Scientist: The target is a flavin reductase family protein from an unclassified Micromonospora: MTGDELRASMRMFPTGVVAVTALAGLRPVGLVVGSFFSVSLHPAQVGFCIGISSTSWPLVRAAPHFAINVLAAGQQDVVAALSRPGSAKFAGVDWHASDGVPVIDGVLACLECIPAAEHQAGDHRIVVAGVRRARVLRRADPLVFHQRRFATVAEAGHDAGHGTGGGGEVRLHRL

The starting minibinder has 71 residues: MFWILLWSYAIDKGIDPDSQNAQFAKNIDFDELGEFLYEELKESGLEDEYEEVMSELPEYREYLEDVVRSR

Backbone model:
């Protein structure tokens, strides 16, 4: 089994898209991840995977706490911004500080987190974070990543996207 | 649009999109990236964005090559 075969299979698995953000002094730092999951309710914990070559994670990890921003459909511009090289990633991103972490405007939810554990898993780390505060900020469709493209979802029997869709079927809509 | 597609390309190729160093520069095949950008814009019906997106590719390549030379 090769890495190419694994990636081909994993393209079929949809993920959410989150931004992991922190303040380095007054400057926001952060990165986007798709490998985000719930871990525990008691204690409240979530997890995500970070590449071992990440340049942003060491900056986020150095902060006393960080935020996980659950991105909504149409927030691909946040992904674009945080994918740019250099230190000006947050130029053009609308955000505000809340309890010492950057919260991106328009997100569905924000989780204020502290690190709890990190586990090396090959070319990635699995980060487990304790959740100090969780807020639902907006009810809207999520940003989804599936088959190399950003998309969203629709519930069965709902018309999603541009007023089209089928009843009794859940569809991903490309954004 | 370029940065969104670059993120998608990196994930698809198993390249950490958050790795901005000489190893990241050595792992990108810029001819393959150019083909990916063209194909995705075409498949998405976004040909009107082609000129802008493709104009960013040489600048990004230059940036990464400078990173390698500056190490």
């Amino acid at each position: 089994m090769t890495g190419d075969e694994l990636r081909a299979s994993m393209r079929m698995f949809p993920t959410g898209v989150v931004a992991v953000t922190a303040l380095a002094g007054l400057r926001p730092v952060g990165l986007v991840v798709g490998s985000f999951f719930s871990v525990s309710l008691h204690p409240a914990q979530v997890g995500f995977c970070i590449g071992i070559s990440s340049t942003s994670w060491p900056l986020v990890r150095a902060a006393p706490h960080f935020a996980i921003n659950v991105l909504a459909a149409g927030q691909q511009d946040v992904v674009a911004a945080l994918s740019r090289p250099g230190s000006a990633k947050f130029a053009g991103v609308d955000w505000h500080a809340s309890d010492g972490v950057p919260v991106i405007d328009g997100v569905l939810a924000c989780l204020e987190c502290i690190p709890a554990a990190e586990h090396q898993a090959g070319d990635h780390r699995i980060v487990v974070a304790g959740v100090r505060r969780a807020r639902v900020l907006r009810r809207a469709d999520p940003l989804v990543f599936h088959q190399r493209r950003f998309a969203t979802v629709a519930e069965a029997g709902h018309d999603a996207g541009h007023g089209t869709g089928g009843g009794g079927e859940v569809r991903l809509h490309r954004l | 649009m370029f940065w969104i597609l670059l993120w998608s390309y990196a994930i698809d190729k198993g390249i950490d999109p958050d790795s901005q160093n000489a190893q990241f520069a050595k792992n990108i095949d810029f001819d393959e990236l150019g083909e990916f950008l063209y194909e995705e814009l075409k498949e998405s019906g976004l040909e009107d964005e082609y000129e802008e997106v493709m104009s960013e590719l040489p600048e990004y390549r230059e940036y990464l090559e400078d990173v390698v030379r500056s190490r």

How does it sit?

Colleague: Its first helix lies against target V32, V79, A80, F145 and F150. The following loop meets target S53 through S56, and its third helix faces target R148 and R149. All structures and binding outcomes here are predictions, with no affinity measurements behind them.

Scientist: Binder G14 grazes target R7, while Q20 hydrogen-bonds to target R84's backbone and rests on P85. Is weaker binding predicted after G14→D and Q20→L?

Colleague: Yes, far weaker, with no reliable pose. The loop may need glycine's flexibility, but the two replacements cannot be separated.

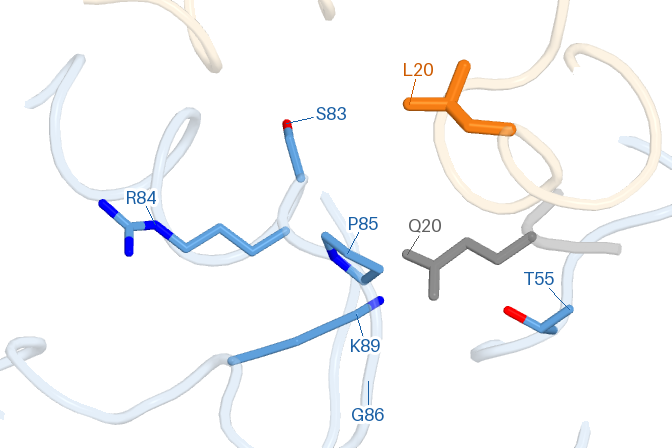
Q20→L overlaid on the earlier pose near target R84 and P85, with old side chains gray, new ones orange and target residues blue. These views use one predicted model apiece and draw its polar contacts as dashes; the discussion ignores those that don't recur across predictions.

Scientist: Binder W7 nestles against target V32, V79, F145 and F150. Do W7→Q and G14→L leave predicted binding unchanged?

Colleague: No, it falls sharply, and no placement is convincing. Polar glutamine probably suits that greasy patch poorly, though losing glycine may also matter.

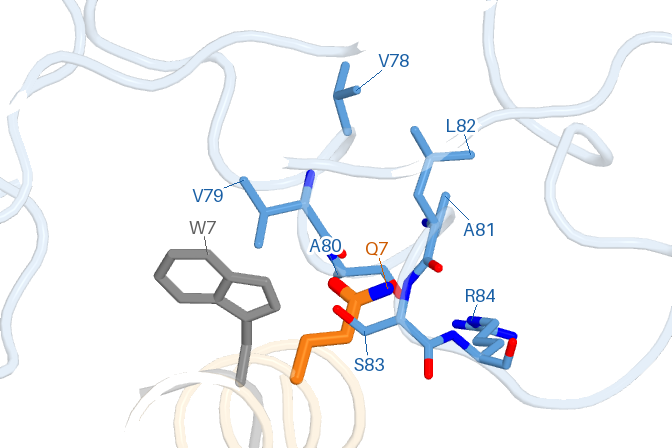
W7→Q overlaid on the earlier pose near target V79, A80 and S83.

Scientist: Binder I11 touches target F145, and D12 pairs with target R11 and contacts R7 and R148. Should I expect I11→S with D12→N to keep, gain or lose binding?

Colleague: Lose it, and the pose becomes uncertain. Removing both a hydrophobic contact and a charge pair is the likely cost.

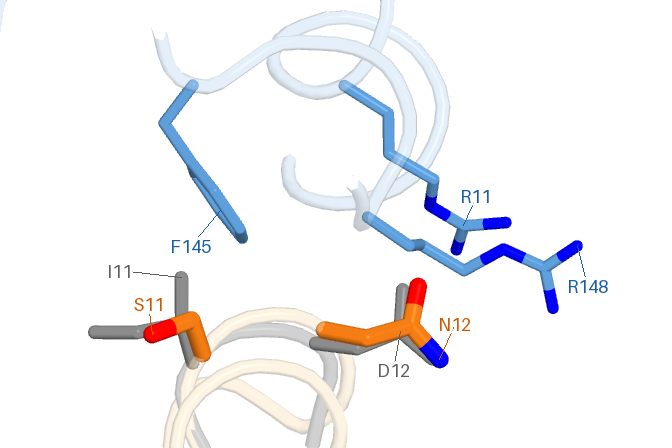
I11→S and D12→N near target R11, F145 and R148.

Scientist: Binder D18 hydrogen-bonds to target S54, T55 and S56 and pairs with K89. Would D18→Y help or hurt, alongside Q20→N beside target P85?

Colleague: Hurt badly, in the prediction, leaving no dependable pose. Bulky, uncharged tyrosine probably cannot reproduce aspartate's compact polar network.

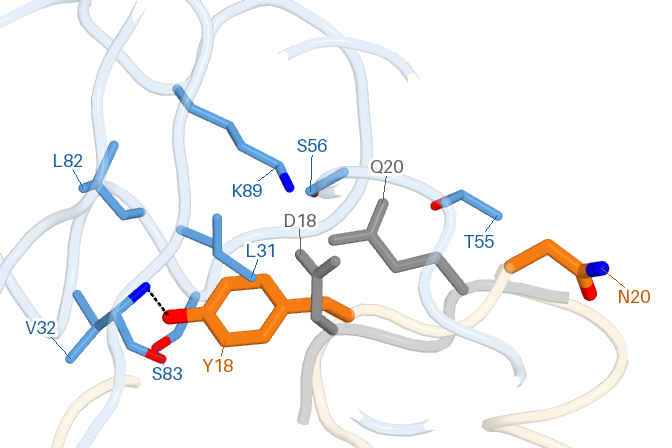
D18→Y and Q20→N near target L31, T55, S56 and K89.

Scientist: Binder S19 touches target S53, and E40 forms salt bridges with target R148 and R149. Is looser binding expected after S19→A and E40→N?

Colleague: No, tighter, so this becomes the working design. A19 keeps the contact, and N40 hydrogen-bonds to target R148's backbone. Binder F36 and E43 now engage that arginine, perhaps outweighing the lost salt bridges and the hydrogen bonds lost at binder S8 and S44.

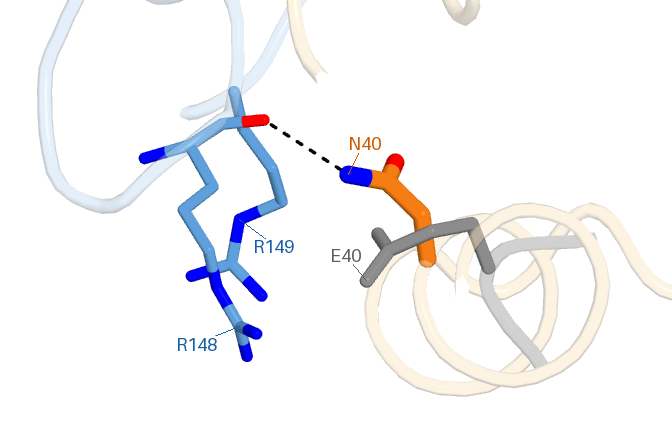
E40→N beside target R148 and R149.

Scientist: Binder W3 covers target A80 and S83 through P85, while I4 touches target Q76, A80 and F150. Is computed binding unchanged by W3→Y and I4→A?

Colleague: No, it rises, and both carry forward. Y3 covers the same residues, and A4 keeps only target A80. Binder W7 gains target V33 and a hydrogen bond to V32's backbone, so smaller neighbors may let it settle in.

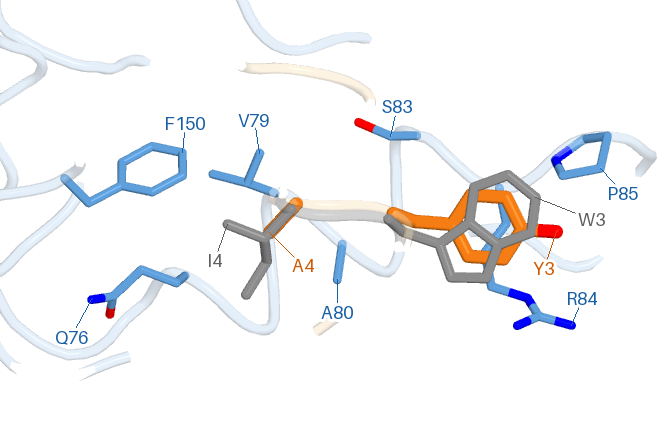
W3→Y and I4→A near target Q76, A80, P85 and F150.

Scientist: Binder N40 bonds to target R148's backbone, and E43 pairs with both R148 and R149. What is expected from N40→H with E43→R?

Colleague: A likely loss of binding. H40 merely brushes target R149, and R43 puts positive charge beside it, presumably turning attraction into repulsion.

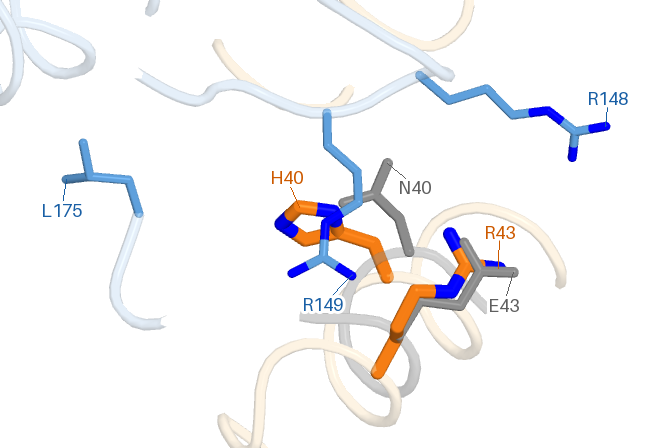
N40→H and E43→R near target R148 and R149.

Scientist: Binder A19 touches target S53, and S44 grazes target R149. Would A19→P and S44→M help or hurt?

Colleague: They are predicted to hurt greatly. M44 adds little, and the pose shifts: P19 meets target S83 through P85, while binder D18 loses contacts with target L31 and S54. Rigid proline may redirect the loop.

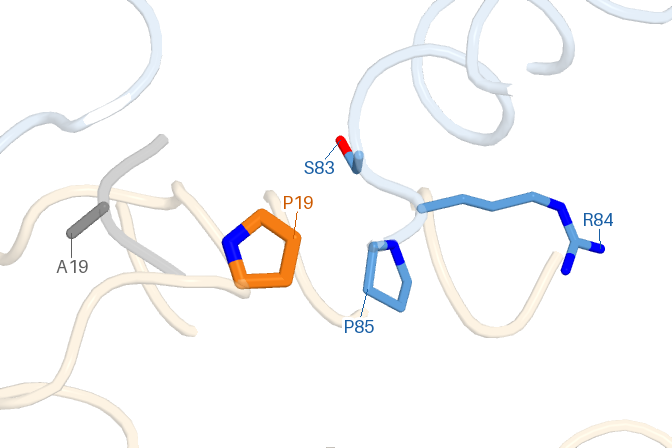
A19→P near target S83, R84 and P85, with the old binder overlaid on the new pose.

Scientist: Does modelled binding weaken after A19→S, beside target S53, and L37→I, which replaces a residue with no steady target contact?

Colleague: No, it is about equal, so the working design stands. I37 stays clear of the target. S19 bonds to target S54's backbone, but binder Q20 loses a bond to target S83, perhaps an even trade.

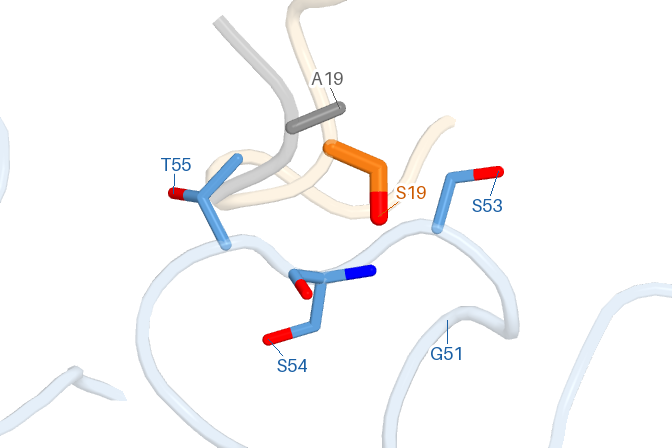
A19→S near target S53 and S54.

Scientist: Binder S8 touches target F145, while Q20 bonds to target S83's backbone and rests on P85. Do S8→M and Q20→S leave the prediction unchanged?

Colleague: No, predicted binding goes up, and both join the working design. M8 reaches target F145, R149 and F150, plausibly extending the hydrophobic contact. S20 only skims target S53 and T55, while binder D16 gains a backbone bond to S53.

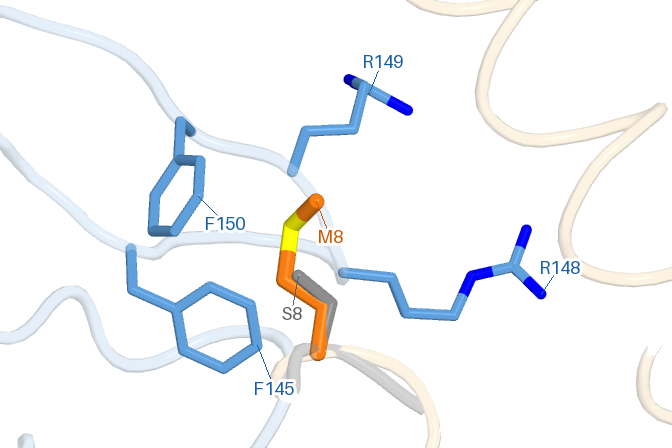
S8→M near target F145, R149 and F150.

Scientist: Binder D16 bonds to the backbone of target S53 and S54, and D18 has its network around target T55 and K89. Is D16→H with D18→N expected to keep, gain or lose binding?

Colleague: Lose a great deal, with no trustworthy pose. Asparagine is close to aspartate in size, so charge may matter, although histidine's bulk could also be responsible.

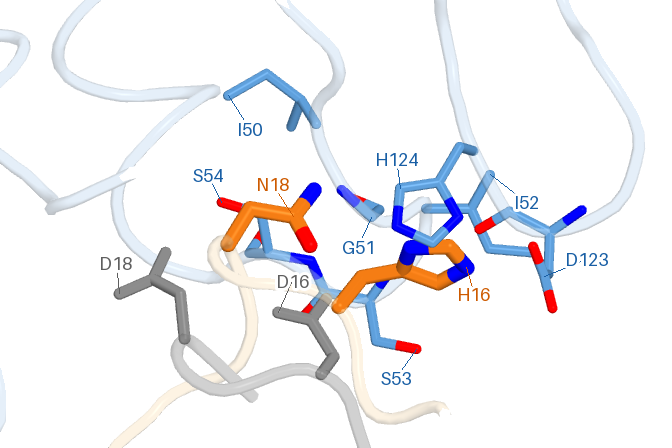
D16→H and D18→N overlaid on the earlier pose near target G51, S53 and S54.

Scientist: Binder A4 touches target V79 and A80, and K13 sits near the similarly charged target R11. Would A4→E and K13→N help or hurt?

Colleague: Neither, really, by prediction, so neither is kept. E4 adds target F150, and N13 grazes target R7. Both positions seem tolerant, unless their effects cancel.

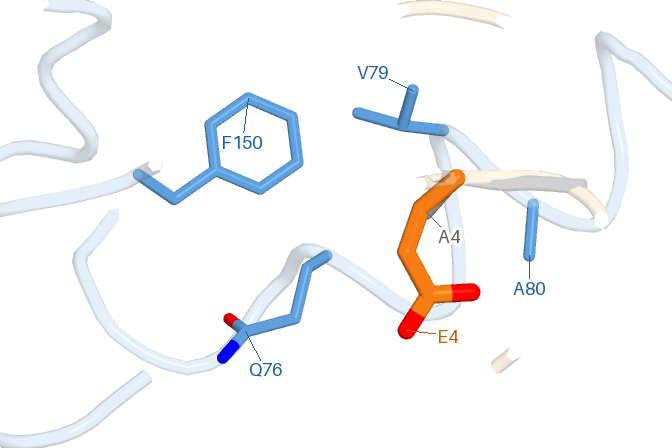
A4→E near target V79, A80 and F150.

Scientist: Binder E39 lightly touches target R148. Is weaker binding predicted after E39→R with K13→L, again beside target R11?

Colleague: Yes, weaker. L13 just brushes target R7, and R39 brings positive charge near target R148. That repulsion is the likelier cause, despite binder D12 gaining a salt bridge there.

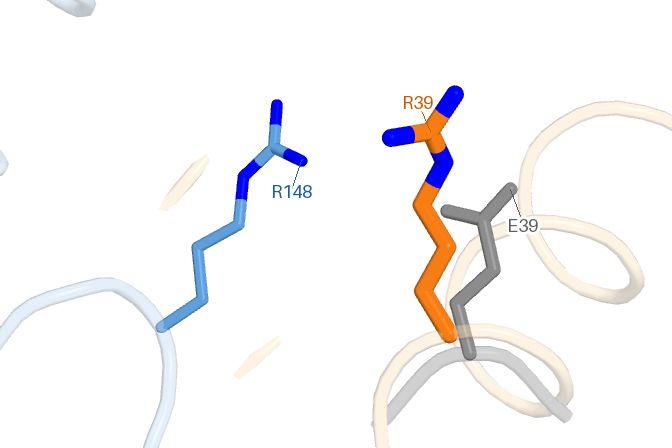
E39→R beside target R148.

Scientist: Binder F36 lies against target R148, and S44 skims target R149, R174 and L175. Do F36→E and S44→Q leave computed binding unchanged?

Colleague: No, it goes down. Yet E36 pairs with target R148, and Q44 touches R149 and bonds to R174 through its backbone. These contacts don't explain the loss, though the ring may have supported the binder's fold.

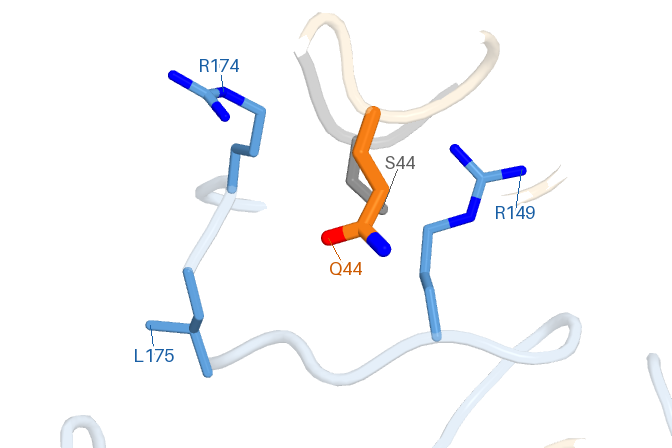
S44→Q near target R149, R174 and L175.

Scientist: Binder Y3 covers target A80 and S83 through P85, while W7 spans the hydrophobic patch and bonds to target V32. What is expected from Y3→W with W7→F?

Colleague: A likely loss of binding. W3 misses target S83, and F7 retains only target V32 and V79. Phenylalanine is smaller and lacks the ring NH, which probably explains the lost reach and hydrogen bond.

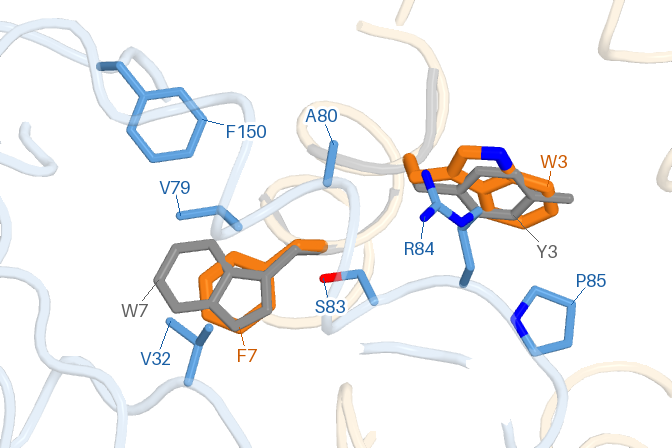
Y3→W and W7→F near target V32, V79, S83 and F150.

Scientist: Binder A19 now grazes target S53 and T55, and E43 pairs with target R148 and R149. Would A19→L with E43→R help or hurt?

Colleague: Hurt greatly, as modelled. R43 faces both arginines with like charge. L19 presses on target S53, and binder D16 loses its hold there, suggesting crowding on top of repulsion.

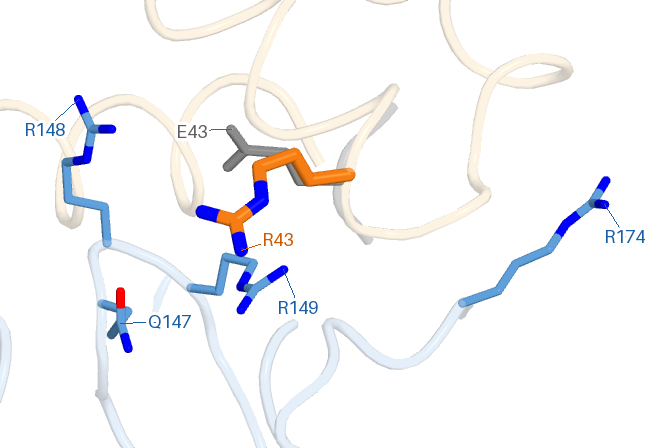
E43→R near target R148 and R149.

Scientist: Is looser binding expected after Y3→E, where the ring covers target A80 through P85, and S44→R, where serine skims target R149?

Colleague: Yes, looser. E3 keeps only target A80 and R84. R44 adds positive charge beside target R149, and binder E43 loses its salt bridge there. Either replacement could be responsible.

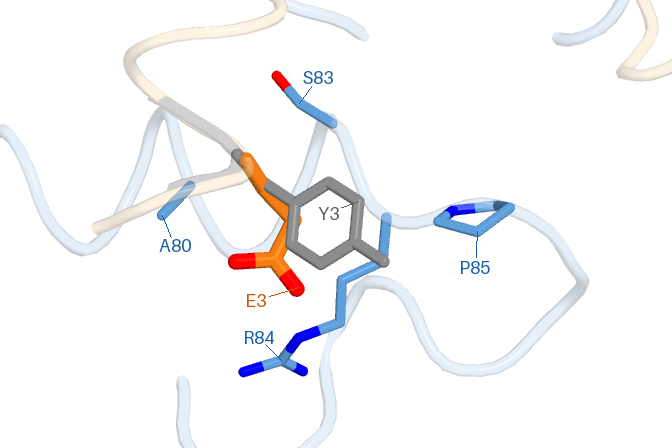
Y3→E near target A80, S83, R84 and P85.

Scientist: Which design comes out best overall?

Colleague: The one carrying W3→Y, I4→A, S8→M, S19→A, Q20→S and E40→N, predicted to bind far better than the start, with a confidently modelled interface: MFYALLWMYAIDKGIDPDASNAQFAKNIDFDELGEFLYENLKESGLEDEYEEVMSELPEYREYLEDVVRSR

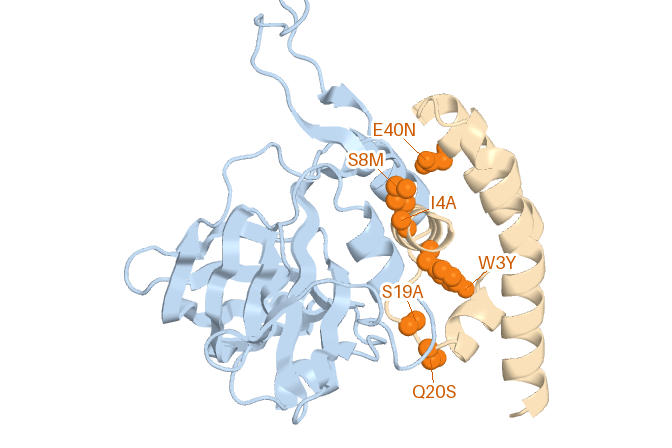
The final complex, with the target pale blue, the binder pale orange and side chains differing from the start as orange spheres.

Scientist: What does this target want from a binder?

Colleague: Every step pairs two replacements, so individual credit is inferred. The predictions favor a hydrophobic binder helix, with W7, M8 and I11 against the patch formed by target V32, V79, F145 and F150, and aromatic Y3 over target A80 through P85. They favor aspartates at binder 12, facing target R11, and at 16 and 18, gripping the target's S53 to S56 stretch and K89. Around target R148 and R149, they favor binder F36, N40 and acidic E43. Keep binder G14 and a small residue at 19, and avoid shrinking W7, proline or leucine at 19, and positive charge at 39, 43 or 44.